# Supplementary Note: Substitutions in a Nanobody Directed at a Plasmid Stabilization Protein

The target was a plasmid stabilization protein from Campylobacterales; the sequence used may be one domain of it. The binder was a nanobody of 113 residues. Every structure and every change in binding described here was computed, not measured.

Target sequence: MKIEIEYLKKPHKFFAKNSHILTKAQSNQLIIKAIKKILLIEDINVDVKNLKGNLKDYYRVRQGKVRILFEFQNNTIIIKAIVNDIDFRGDVYK

Starting nanobody sequence: QVQLQESGGGLVQAGGSLRLSCAASGNTSSIYAMGWYRQAPGKEREFVAAIIYNGFTNYADSVKGRFTISRDNAKNTVYLQMNSLKPEDTAVYYCASGEFSYWGQGTQVTVSS

This is the structural model for those sequences.
């Protein structure tokens, strides 16, 4: 099983400003752990949830104040994660 | 809020077959994957097989070629067809889903020599 990770524009902007909080390499590791947990391969300690409760919807991974939003596609050879957003959790104004 | 209910366990002779079922109920629209884990006495719970909504499957090496996981989306039910059973397959089989948030109660499979 091979996992490929693609970052869209918003995550690239996040890394440019906030790499001291979360690097791309750290984000890669979180997404790989999240996918293994979603696929029930291993019960890894990562905070991942289906965001909209739908089979085609996004997943979000949380670490600290950071939320990573991704969707993934699965075929027999390659799992591709498409990272749509990385932002701070809405708990900032609370 | 998902409940998982296993069935189909039992006693079988080596070389025999069993079919396990796991029915999901409650808020099942959020279920992406369903799978099977097993635990033999004195051992840690181990992965057996998993299936996702698009039909992709994954198997532990120890069961490849003997076990087949399948699903019926209309019934929110996953099946584990276990063929060519060995005494080493003796365990309590647990259904899991929801990124390991939901587990069934387990069903005993006993394979005698």
């Amino acid at each position: 099983m091979k996992i490929e990770i693609e970052y869209l524009k918003k995550p690239h902007k996040f890394f440019a400003k906030n790499s001291h909080i979360l690097t791309k390499a750290q984000s890669n590791q979180l997404i790989i752990k999240a996918i293994k947990k979603i696929l029930l391969i291993e019960d890894i300690n990562v905070d991942v949830k289906n965001l909209k409760g739908n089979l085609k919807d996004y997943y979000r991974v949380r670490q600290g104040k950071v939320r990573i939003l991704f969707e993934f596609q699965n075929n027999t050879i390659i799992i591709k994660a498409i990272v749509n957003d990385i932002d701070f959790r809405g708990d900032v104004y609370k | 809020q998902v409940q998982l209910q296993e069935s189909g366990g039992g006693l079988v002779q080596a070389g025999g077959s069993l079919r396990l079922s796991c029915a999901a109920s409650g808020n099942t629209s959020s279920i992406y994957a369903m799978g099977w884990y097993r635990q033999a006495p004195g051992k840690e719970r181990e992965f057996v097989a998993a299936i996702i909504y698009n039909g992709f499957t994954n198997y532990a090496d120890s069961v490849k070629g003997r076990f087949t996981i399948s699903r019926d989306n209309a019934k929110n039910t996953v099946y584990l067809q276990m063929n060519s059973l060995k005494p080493e397959d003796t365990a309590v089989y647990y259904c899991a889903s929801g990124e390991f948030s939901y587990w069934g109660q387990g069903t005993q499979v006993t394979v005698s020599s």

Both chains are numbered sequentially from their first residue, so the nanobody numbers do not follow an antibody scheme.

In the starting design, the nanobody sat against a largely nonpolar stretch of the target, Ile38 to Ile41, with Lys37 at one end and the acidic pair Glu42 and Asp43 at the other. From CDR1, Tyr32 lay on target Ile38, Leu39 and Phe72, Ala33 met Leu39 and Leu40, and Ser29 and Ser30 reached Gly53. From CDR2, Ile52 touched Leu39 and Asn74, Tyr53 touched Leu55, and Asn54 hydrogen-bonded to the backbone of Asn74. From CDR3, Glu99 rested against Ile38 and Val48, while Phe100 covered Lys37, Leu40, Glu42 and Asp43. Two framework residues also took part: Tyr37 hydrogen-bonded to the backbone of Leu40 and Ile41, and Phe47 lay against Leu40.

## Trial 1. Y32R, I52P, S97L and F100Y

Four substitutions were made together in the starting design. Tyr32, Ile52 and Phe100 held the contacts described above, and Ser97, in CDR3, only grazed target Leu40. The four-substitution variant was set against the best design so far, and its predicted binding was found to be far inferior, so none of the changes was kept. None of the new side chains could be placed reliably against the target. Arg32 would have brought a charge to a nonpolar patch, which may have contributed, but the four effects cannot be separated.

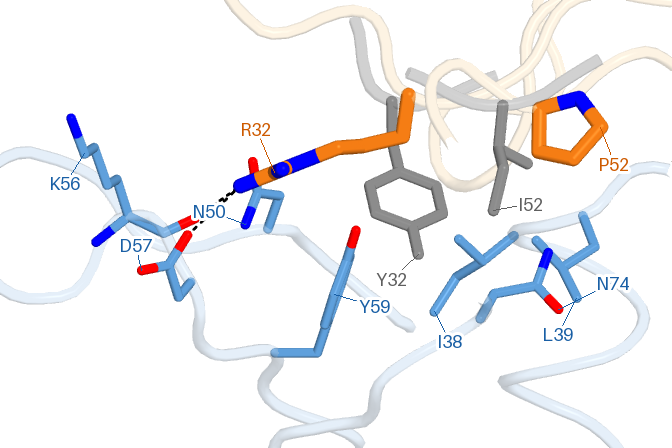
Close-up of Y32R and I52P, with the old side chains in gray, the new ones in orange and target residues, including Ile38, Leu39 and Asn74, in blue. These views use one predicted model apiece and draw its polar contacts as dashes; the description keeps to bonds found in a majority of the models.

## Trial 2. S29Y and F100R

In CDR1, S29Y replaced a serine whose side chain hydrogen-bonded to the backbone of target Gly53. In CDR3, F100R replaced the phenylalanine lying over Lys37, Leu40, Glu42 and Asp43. The predicted verdict on the pair was strongly destabilizing for binding, and the starting design remained the best design so far. Neither Tyr29 nor Arg100 settled into a dependable position. Arg100 would have faced Lys37, a like charge, but also the acidic Glu42 and Asp43, so charge alone does not explain the result, and the two substitutions were not tested apart.

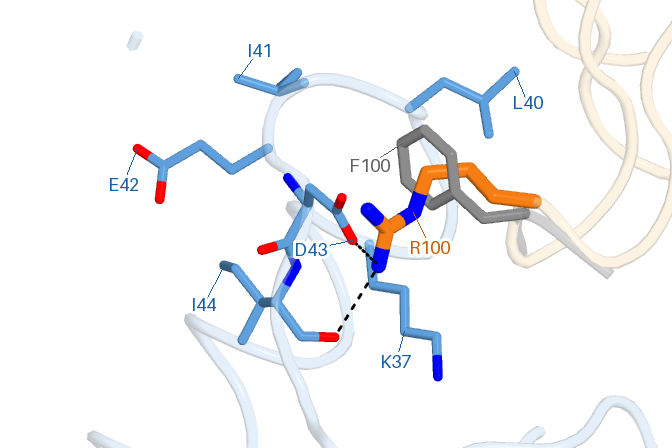
Close-up of F100R, with target residues Lys37, Leu40, Ile41, Glu42 and Asp43.

## Trial 3. F100L

Here F100L was tried alone, exchanging the same CDR3 aromatic ring for a smaller, branched nonpolar side chain. With this alteration, the binder's grip on the target was predicted to be tightened, and F100L was carried forward. Leu100 still covered Lys37, Leu40 and Asp43, giving up only Glu42. Framework Tyr37 now lay against Leu40 and hydrogen-bonded to the backbone of Glu42 and Asp43. The smaller side chain probably left Tyr37 more room to approach while still covering Leu40.

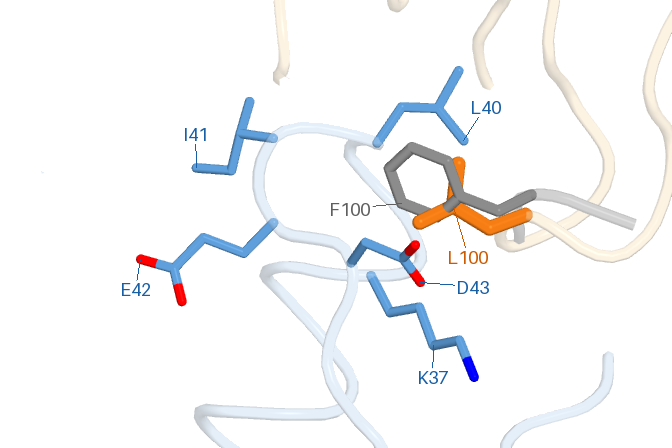
Close-up of F100L, with target residues Lys37, Leu40, Ile41, Glu42 and Asp43.

## Trial 4. Y32D

Y32D put a short, negatively charged side chain in place of the CDR1 tyrosine, which at this stage lay on target Ile38, Leu39, Leu55 and Phe72. The predicted outcome of Y32D was a large loss of binding to the target, and Tyr32 was retained. The model gave no trustworthy placement for Asp32. A likely reason is that, in this pose, a charged group was a poor substitute for an aromatic ring among four nonpolar neighbors.

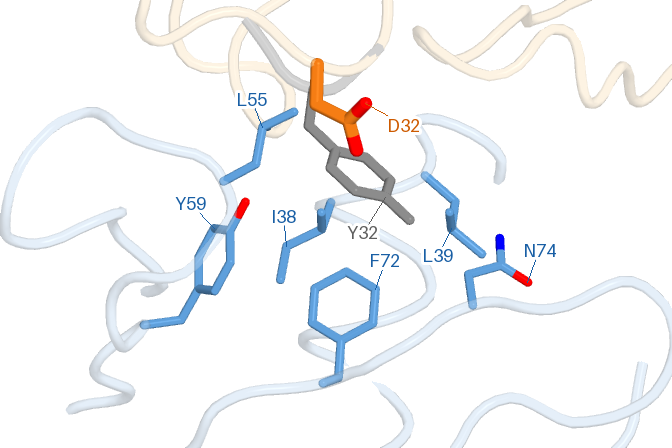
Close-up of Y32D, the variant laid onto the earlier design's pose, with target residues Ile38, Leu39, Leu55, Tyr59 and Phe72.

## Trial 5. Y32F and E99Y

Y32F removed only the hydroxyl from the CDR1 ring that covered Ile38, Leu39, Leu55 and Phe72. E99Y, in CDR3, replaced an acidic side chain resting against target Ile38, Val48 and Tyr59 with a large aromatic one. The double variant was set against the best design so far, and its predicted binding was found to be far inferior; neither change was kept. Both new side chains lacked a dependable position at the interface. This trial alone does not show which substitution was responsible.

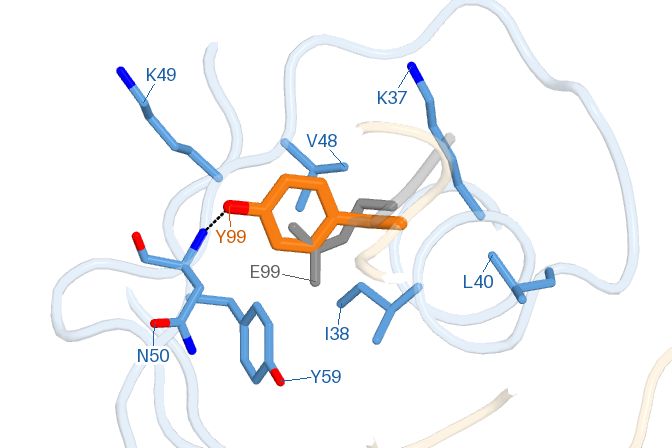
Close-up of E99Y, with target residues Lys37, Ile38, Val48, Asn50 and Tyr59.

## Trial 6. E99Y

E99Y was then tested alone, with Tyr32 intact. Glu99 again began in contact with target Ile38, Val48 and Tyr59. The predicted verdict was strongly destabilizing for binding, and Glu99 stayed. Once more the model reached no firm placement for Tyr99. The substitution was thus enough by itself to produce a large predicted loss in this design, although the contacts do not reveal why.

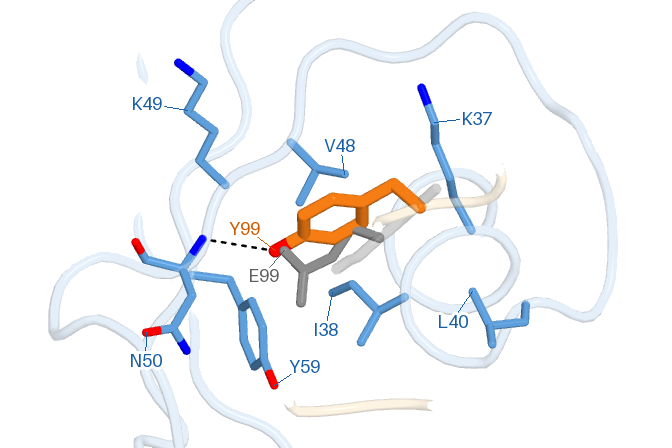
Close-up of E99Y as a single substitution, with target residues Lys37, Ile38, Val48, Asn50 and Tyr59.

## Trial 7. M34D

Met34, near the end of CDR1, made only marginal contact with target Leu40. M34D replaced its long nonpolar side chain with a shorter, acidic one. The binder's grip on the target was predicted to be greatly loosened by this alteration, and Met34 was retained. Asp34 had no reliable modelled position. A charge close to nonpolar Leu40 is unfavorable, but so slight an original contact hardly accounts for so large an effect.

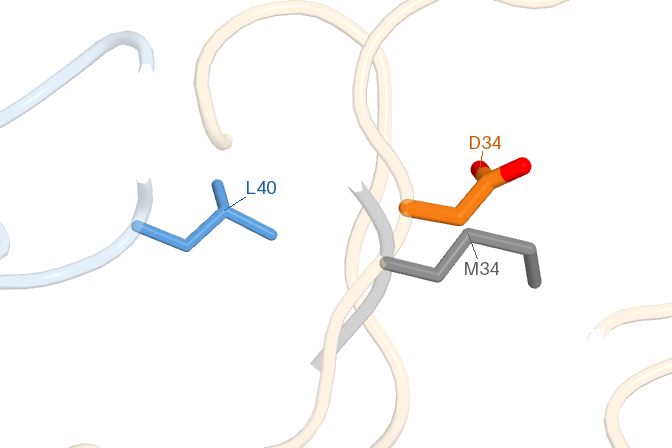
Close-up of M34D, with target residue Leu40.

## Trial 8. E99F

E99F returned to the CDR3 position that touched target Ile38, Val48 and Tyr59, this time with an aromatic side chain lacking a hydroxyl. The predicted outcome of E99F was a loss of binding to the target, and Glu99 remained in the best design so far. Phe99 was placed with confidence, against Lys37, Ile38, Val48 and Lys49, but the contact with Tyr59 was gone, as was that between Ser30 and Gly53. Losing a negative charge near two target lysines may have been part of the cost.

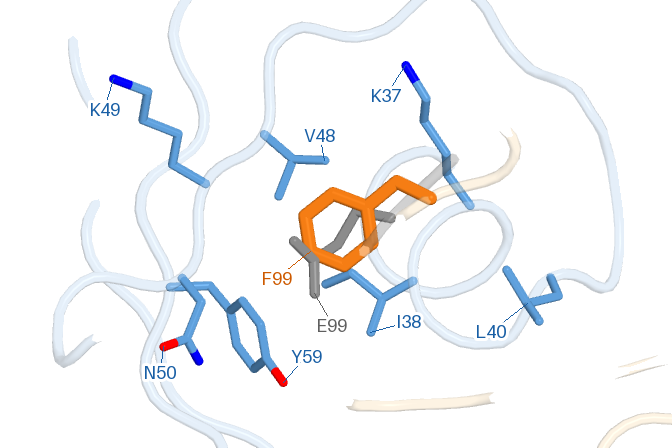
Close-up of E99F, with target residues Lys37, Ile38, Val48, Lys49 and Tyr59.

## Trial 9. S30A

Ser30, in CDR1, lay against target Gly53. S30A removed its hydroxyl and left a small nonpolar side chain. The S30A variant was set against the best design so far, and its predicted binding was found to be nearly indistinguishable; the substitution was not carried forward. Ala30 only brushed Asn50, and Tyr37 lost its packing against Asp43. The serine hydroxyl therefore appeared to contribute little.

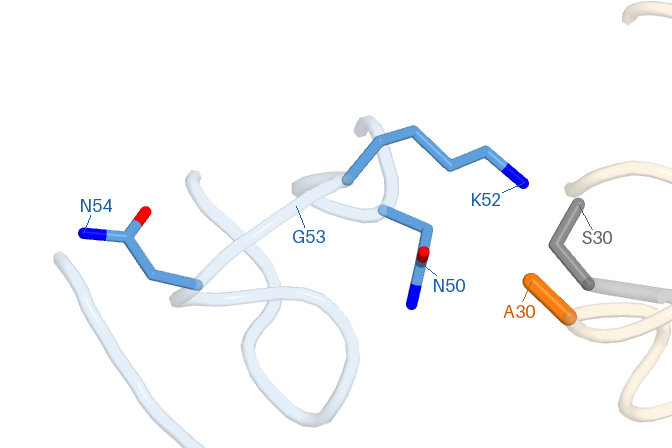
Close-up of S30A, with target residues Asn50, Lys52, Gly53 and Asn54.

## Trial 10. N58F

Asn58, at the end of CDR2, touched target Ile41. N58F replaced this polar side chain with a large aromatic one. The predicted verdict was stabilizing for binding, and N58F joined F100L in the best design so far. Phe58 covered both Leu39 and Ile41, while Ser30 lost Gly53 and Tyr53 lost Leu55. The added nonpolar contact probably outweighed those losses.

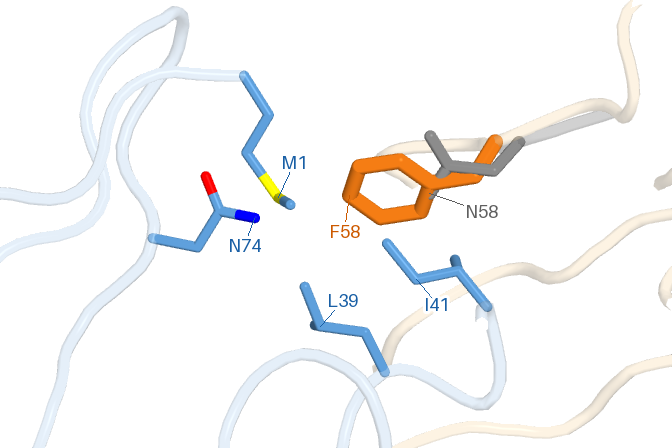
Close-up of N58F, with target residues Met1, Leu39, Ile41 and Asn74.

## Trial 11. Y32F and I52Y

Y32F was tried again, now with I52Y in CDR2. Tyr32 lay on target Ile38, Leu39 and Phe72, and Ile52 touched Asn74. The binder's grip on the target was predicted to be kept about as it was, and neither change was adopted. Phe32 retained the three contacts and added Asn74, while Tyr52 packed on Leu39 and hydrogen-bonded to its backbone. Against this, Tyr37 lost its packing and hydrogen bond to Asp43, and Phe58 lost Leu39. The gains and losses may have offset one another.

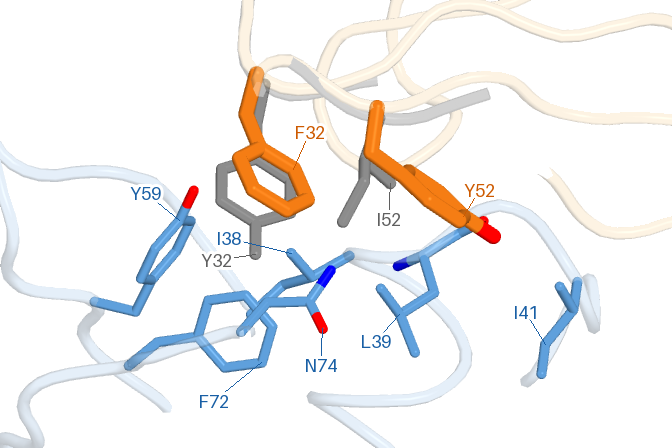
Close-up of Y32F and I52Y, with target residues Ile38, Leu39, Tyr59, Phe72 and Asn74.

## Trial 12. I52T

I52T replaced the CDR2 isoleucine, which touched target Asn74, with a smaller side chain bearing a hydroxyl. The predicted outcome of I52T was no real change in binding to the target, and Ile52 was retained. Thr52 barely reached Leu39. Since Ile52 had made only one contact, there was probably little to lose.

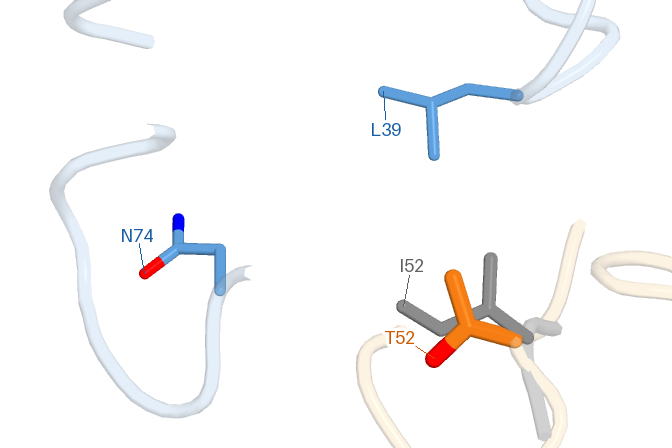
Close-up of I52T, with target residues Leu39 and Asn74.

## Trial 13. Y32N, N54Q, F58W and L100H

This trial altered all three CDRs. Tyr32 covered target Ile38, Leu39 and Phe72; Asn54 hydrogen-bonded to the backbone of Asn74; Phe58 lay on Leu39 and Ile41; and Leu100 met Lys37, Leu40 and Asp43. The combined variant was set against the best design so far, and its predicted binding was found to be far inferior, so all four originals were kept. None of the replacements had a settled position. Asn32 and His100 put polar groups where nonpolar contacts had been, a plausible cost, but no single substitution can be blamed.

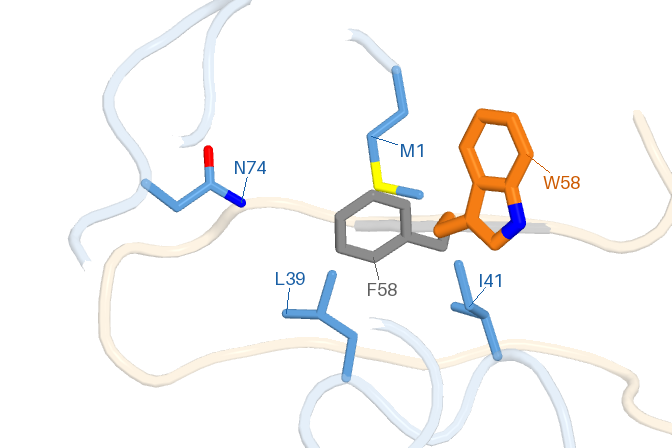
Close-up of F58W, the variant laid onto the earlier design's pose, with target residues Met1, Leu39, Ile41 and Asn74.

## Trial 14. F58G

F58G removed the entire side chain that lay on target Leu39 and Ile41. The predicted verdict was strongly destabilizing for binding, and Phe58 stayed. Gly58 kept no lasting contact with the target. The simplest inference is that the nonpolar cover supplied by the ring was important.

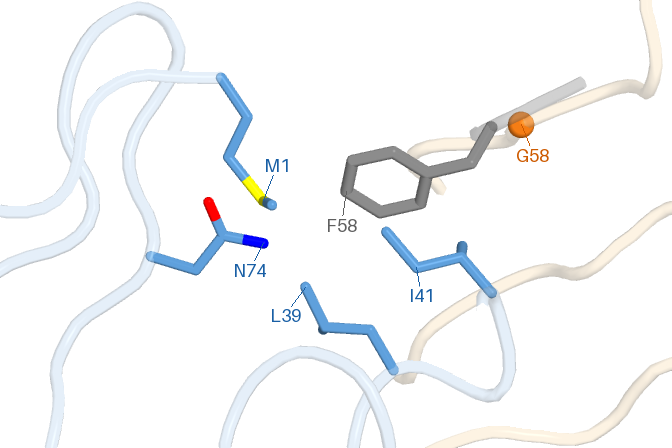
Close-up of F58G, with target residues Met1, Leu39, Ile41 and Asn74.

## Trial 15. Y32D, A33S, Y53R and E99Y

Four substitutions were again combined, two of them, Y32D and E99Y, tried earlier. Tyr32 lay on target Ile38, Leu39 and Phe72; Ala33 on Leu39 and Leu40; and Glu99 on Ile38, Val48 and Tyr59. Tyr53 had no steady contact. The binder's grip on the target was predicted to be tightened, and all four changes were carried forward.

The nanobody shifted on the target. Asp32 now met Asn50 and hydrogen-bonded to Tyr59, Ser33 hydrogen-bonded to the backbone of Ile38, and Tyr99 lay on Lys37 and Ile38. Arg53 hydrogen-bonded to Asn50, despite the like charge of nearby Lys52. The new pose probably gave Asp32 polar partners in place of nonpolar ones, but the gain belongs to the set.

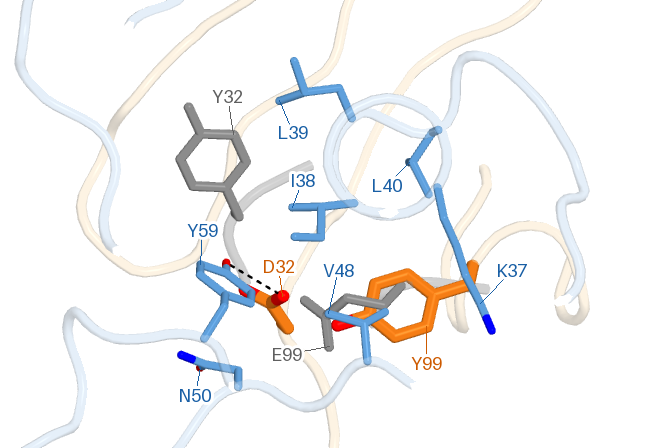
Close-up of Y32D and E99Y, with target residues Lys37, Ile38, Val48, Asn50 and Tyr59.

## Trial 16. S33D

Ser33, in CDR1, hydrogen-bonded to the backbone of target Ile38 and lay against Leu40. S33D replaced it with an acidic side chain. The predicted outcome of S33D was a large loss of binding to the target, and Ser33 was retained. Asp33 still touched Leu40 but lost the hydrogen bond, and neighboring Asp32 lost its packing and hydrogen bond to Tyr59. Repulsion between adjacent negative charges may have contributed.

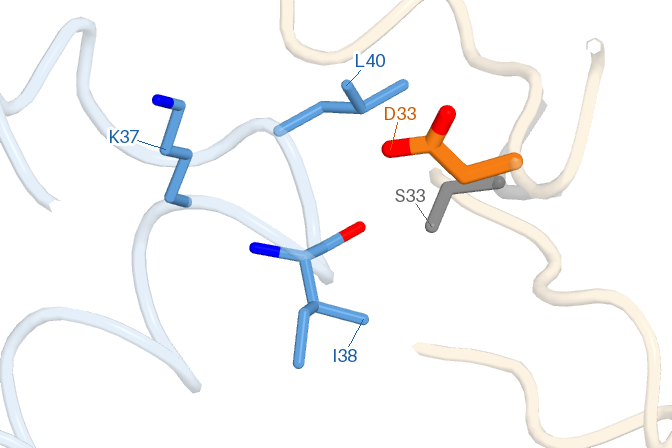
Close-up of S33D, with target residues Lys37, Ile38 and Leu40.

## Trial 17. I52T and F56V

I52T was tried again, together with F56V, also in CDR2. Ile52 now touched target Tyr59 and Phe72, and Phe56 lay on Leu39, Phe72 and Ile79. The double variant was set against the best design so far, and its predicted binding was found to be superior; both changes were carried forward. Thr52 made only faint contacts, whereas Val56 lay on Phe72 and Gln73. The backbone of Thr57 gained a hydrogen bond to Asn74, while that of Ser29 lost one to Lys52. The smaller side chains may have let this loop sit closer, but their effects were not separated.

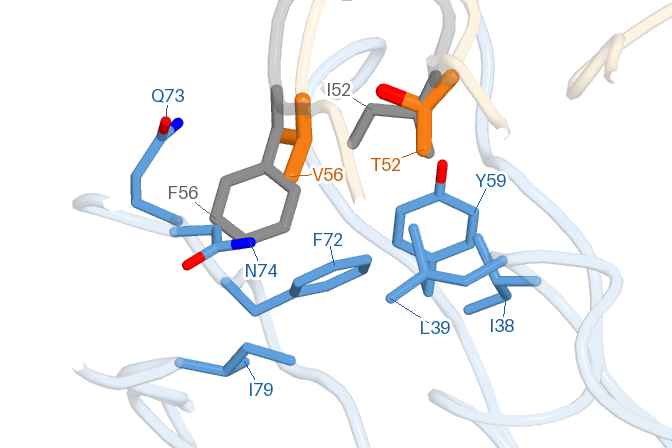
Close-up of I52T and F56V, with target residues Leu39, Tyr59, Phe72, Gln73 and Ile79.

## The final design

The best design overall was the product of Trial 17. It carried Y32D, A33S, I52T, Y53R, F56V, N58F, E99Y and F100L, and its predicted binding was far better than that of the starting design.

Final nanobody sequence: QVQLQESGGGLVQAGGSLRLSCAASGNTSSIDSMGWYRQAPGKEREFVAAITRNGVTFYADSVKGRFTISRDNAKNTVYLQMNSLKPEDTAVYYCASGYLSYWGQGTQVTVSS

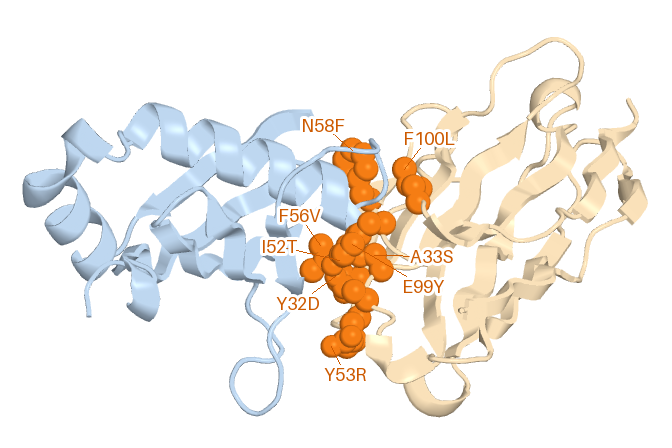
The whole final complex, with the target in pale blue, the nanobody in pale orange and the side chains that differ from the starting design as orange spheres.

## What this target wants from a binder

The predictions favor nonpolar side chains over the target's Leu39 to Ile41 stretch. Position 58 gave the clearest case: phenylalanine improved on asparagine, and glycine was far worse. At position 100, leucine improved on phenylalanine; arginine, tyrosine and histidine appeared only in groups that failed. Tyr37 and Phe47 supported the same region throughout but were never varied.

Position 33 favored a small polar side chain able to hydrogen-bond to the backbone of Ile38, with aspartate strongly disfavored. Aspartate was also strongly disfavored at position 34.

Positions 32 and 99 depended on the pose. Asp32 and Tyr99 each failed alone in the earlier pose, yet both belonged to the favored set after the nanobody shifted, with Asp32 facing Asn50 and Tyr59 and Tyr99 facing Lys37 and Ile38. They are best treated as part of that combination, with Ser33 and Arg53, not as independent improvements.

Position 52 tolerated threonine, and position 30 tolerated alanine. Valine at position 56 looked favorable beside Phe72, but was tested only with Thr52. Overall, the predictions advise against placing a charge on the nonpolar stretch, stripping the ring from position 58, or moving a substitution between poses without testing it again.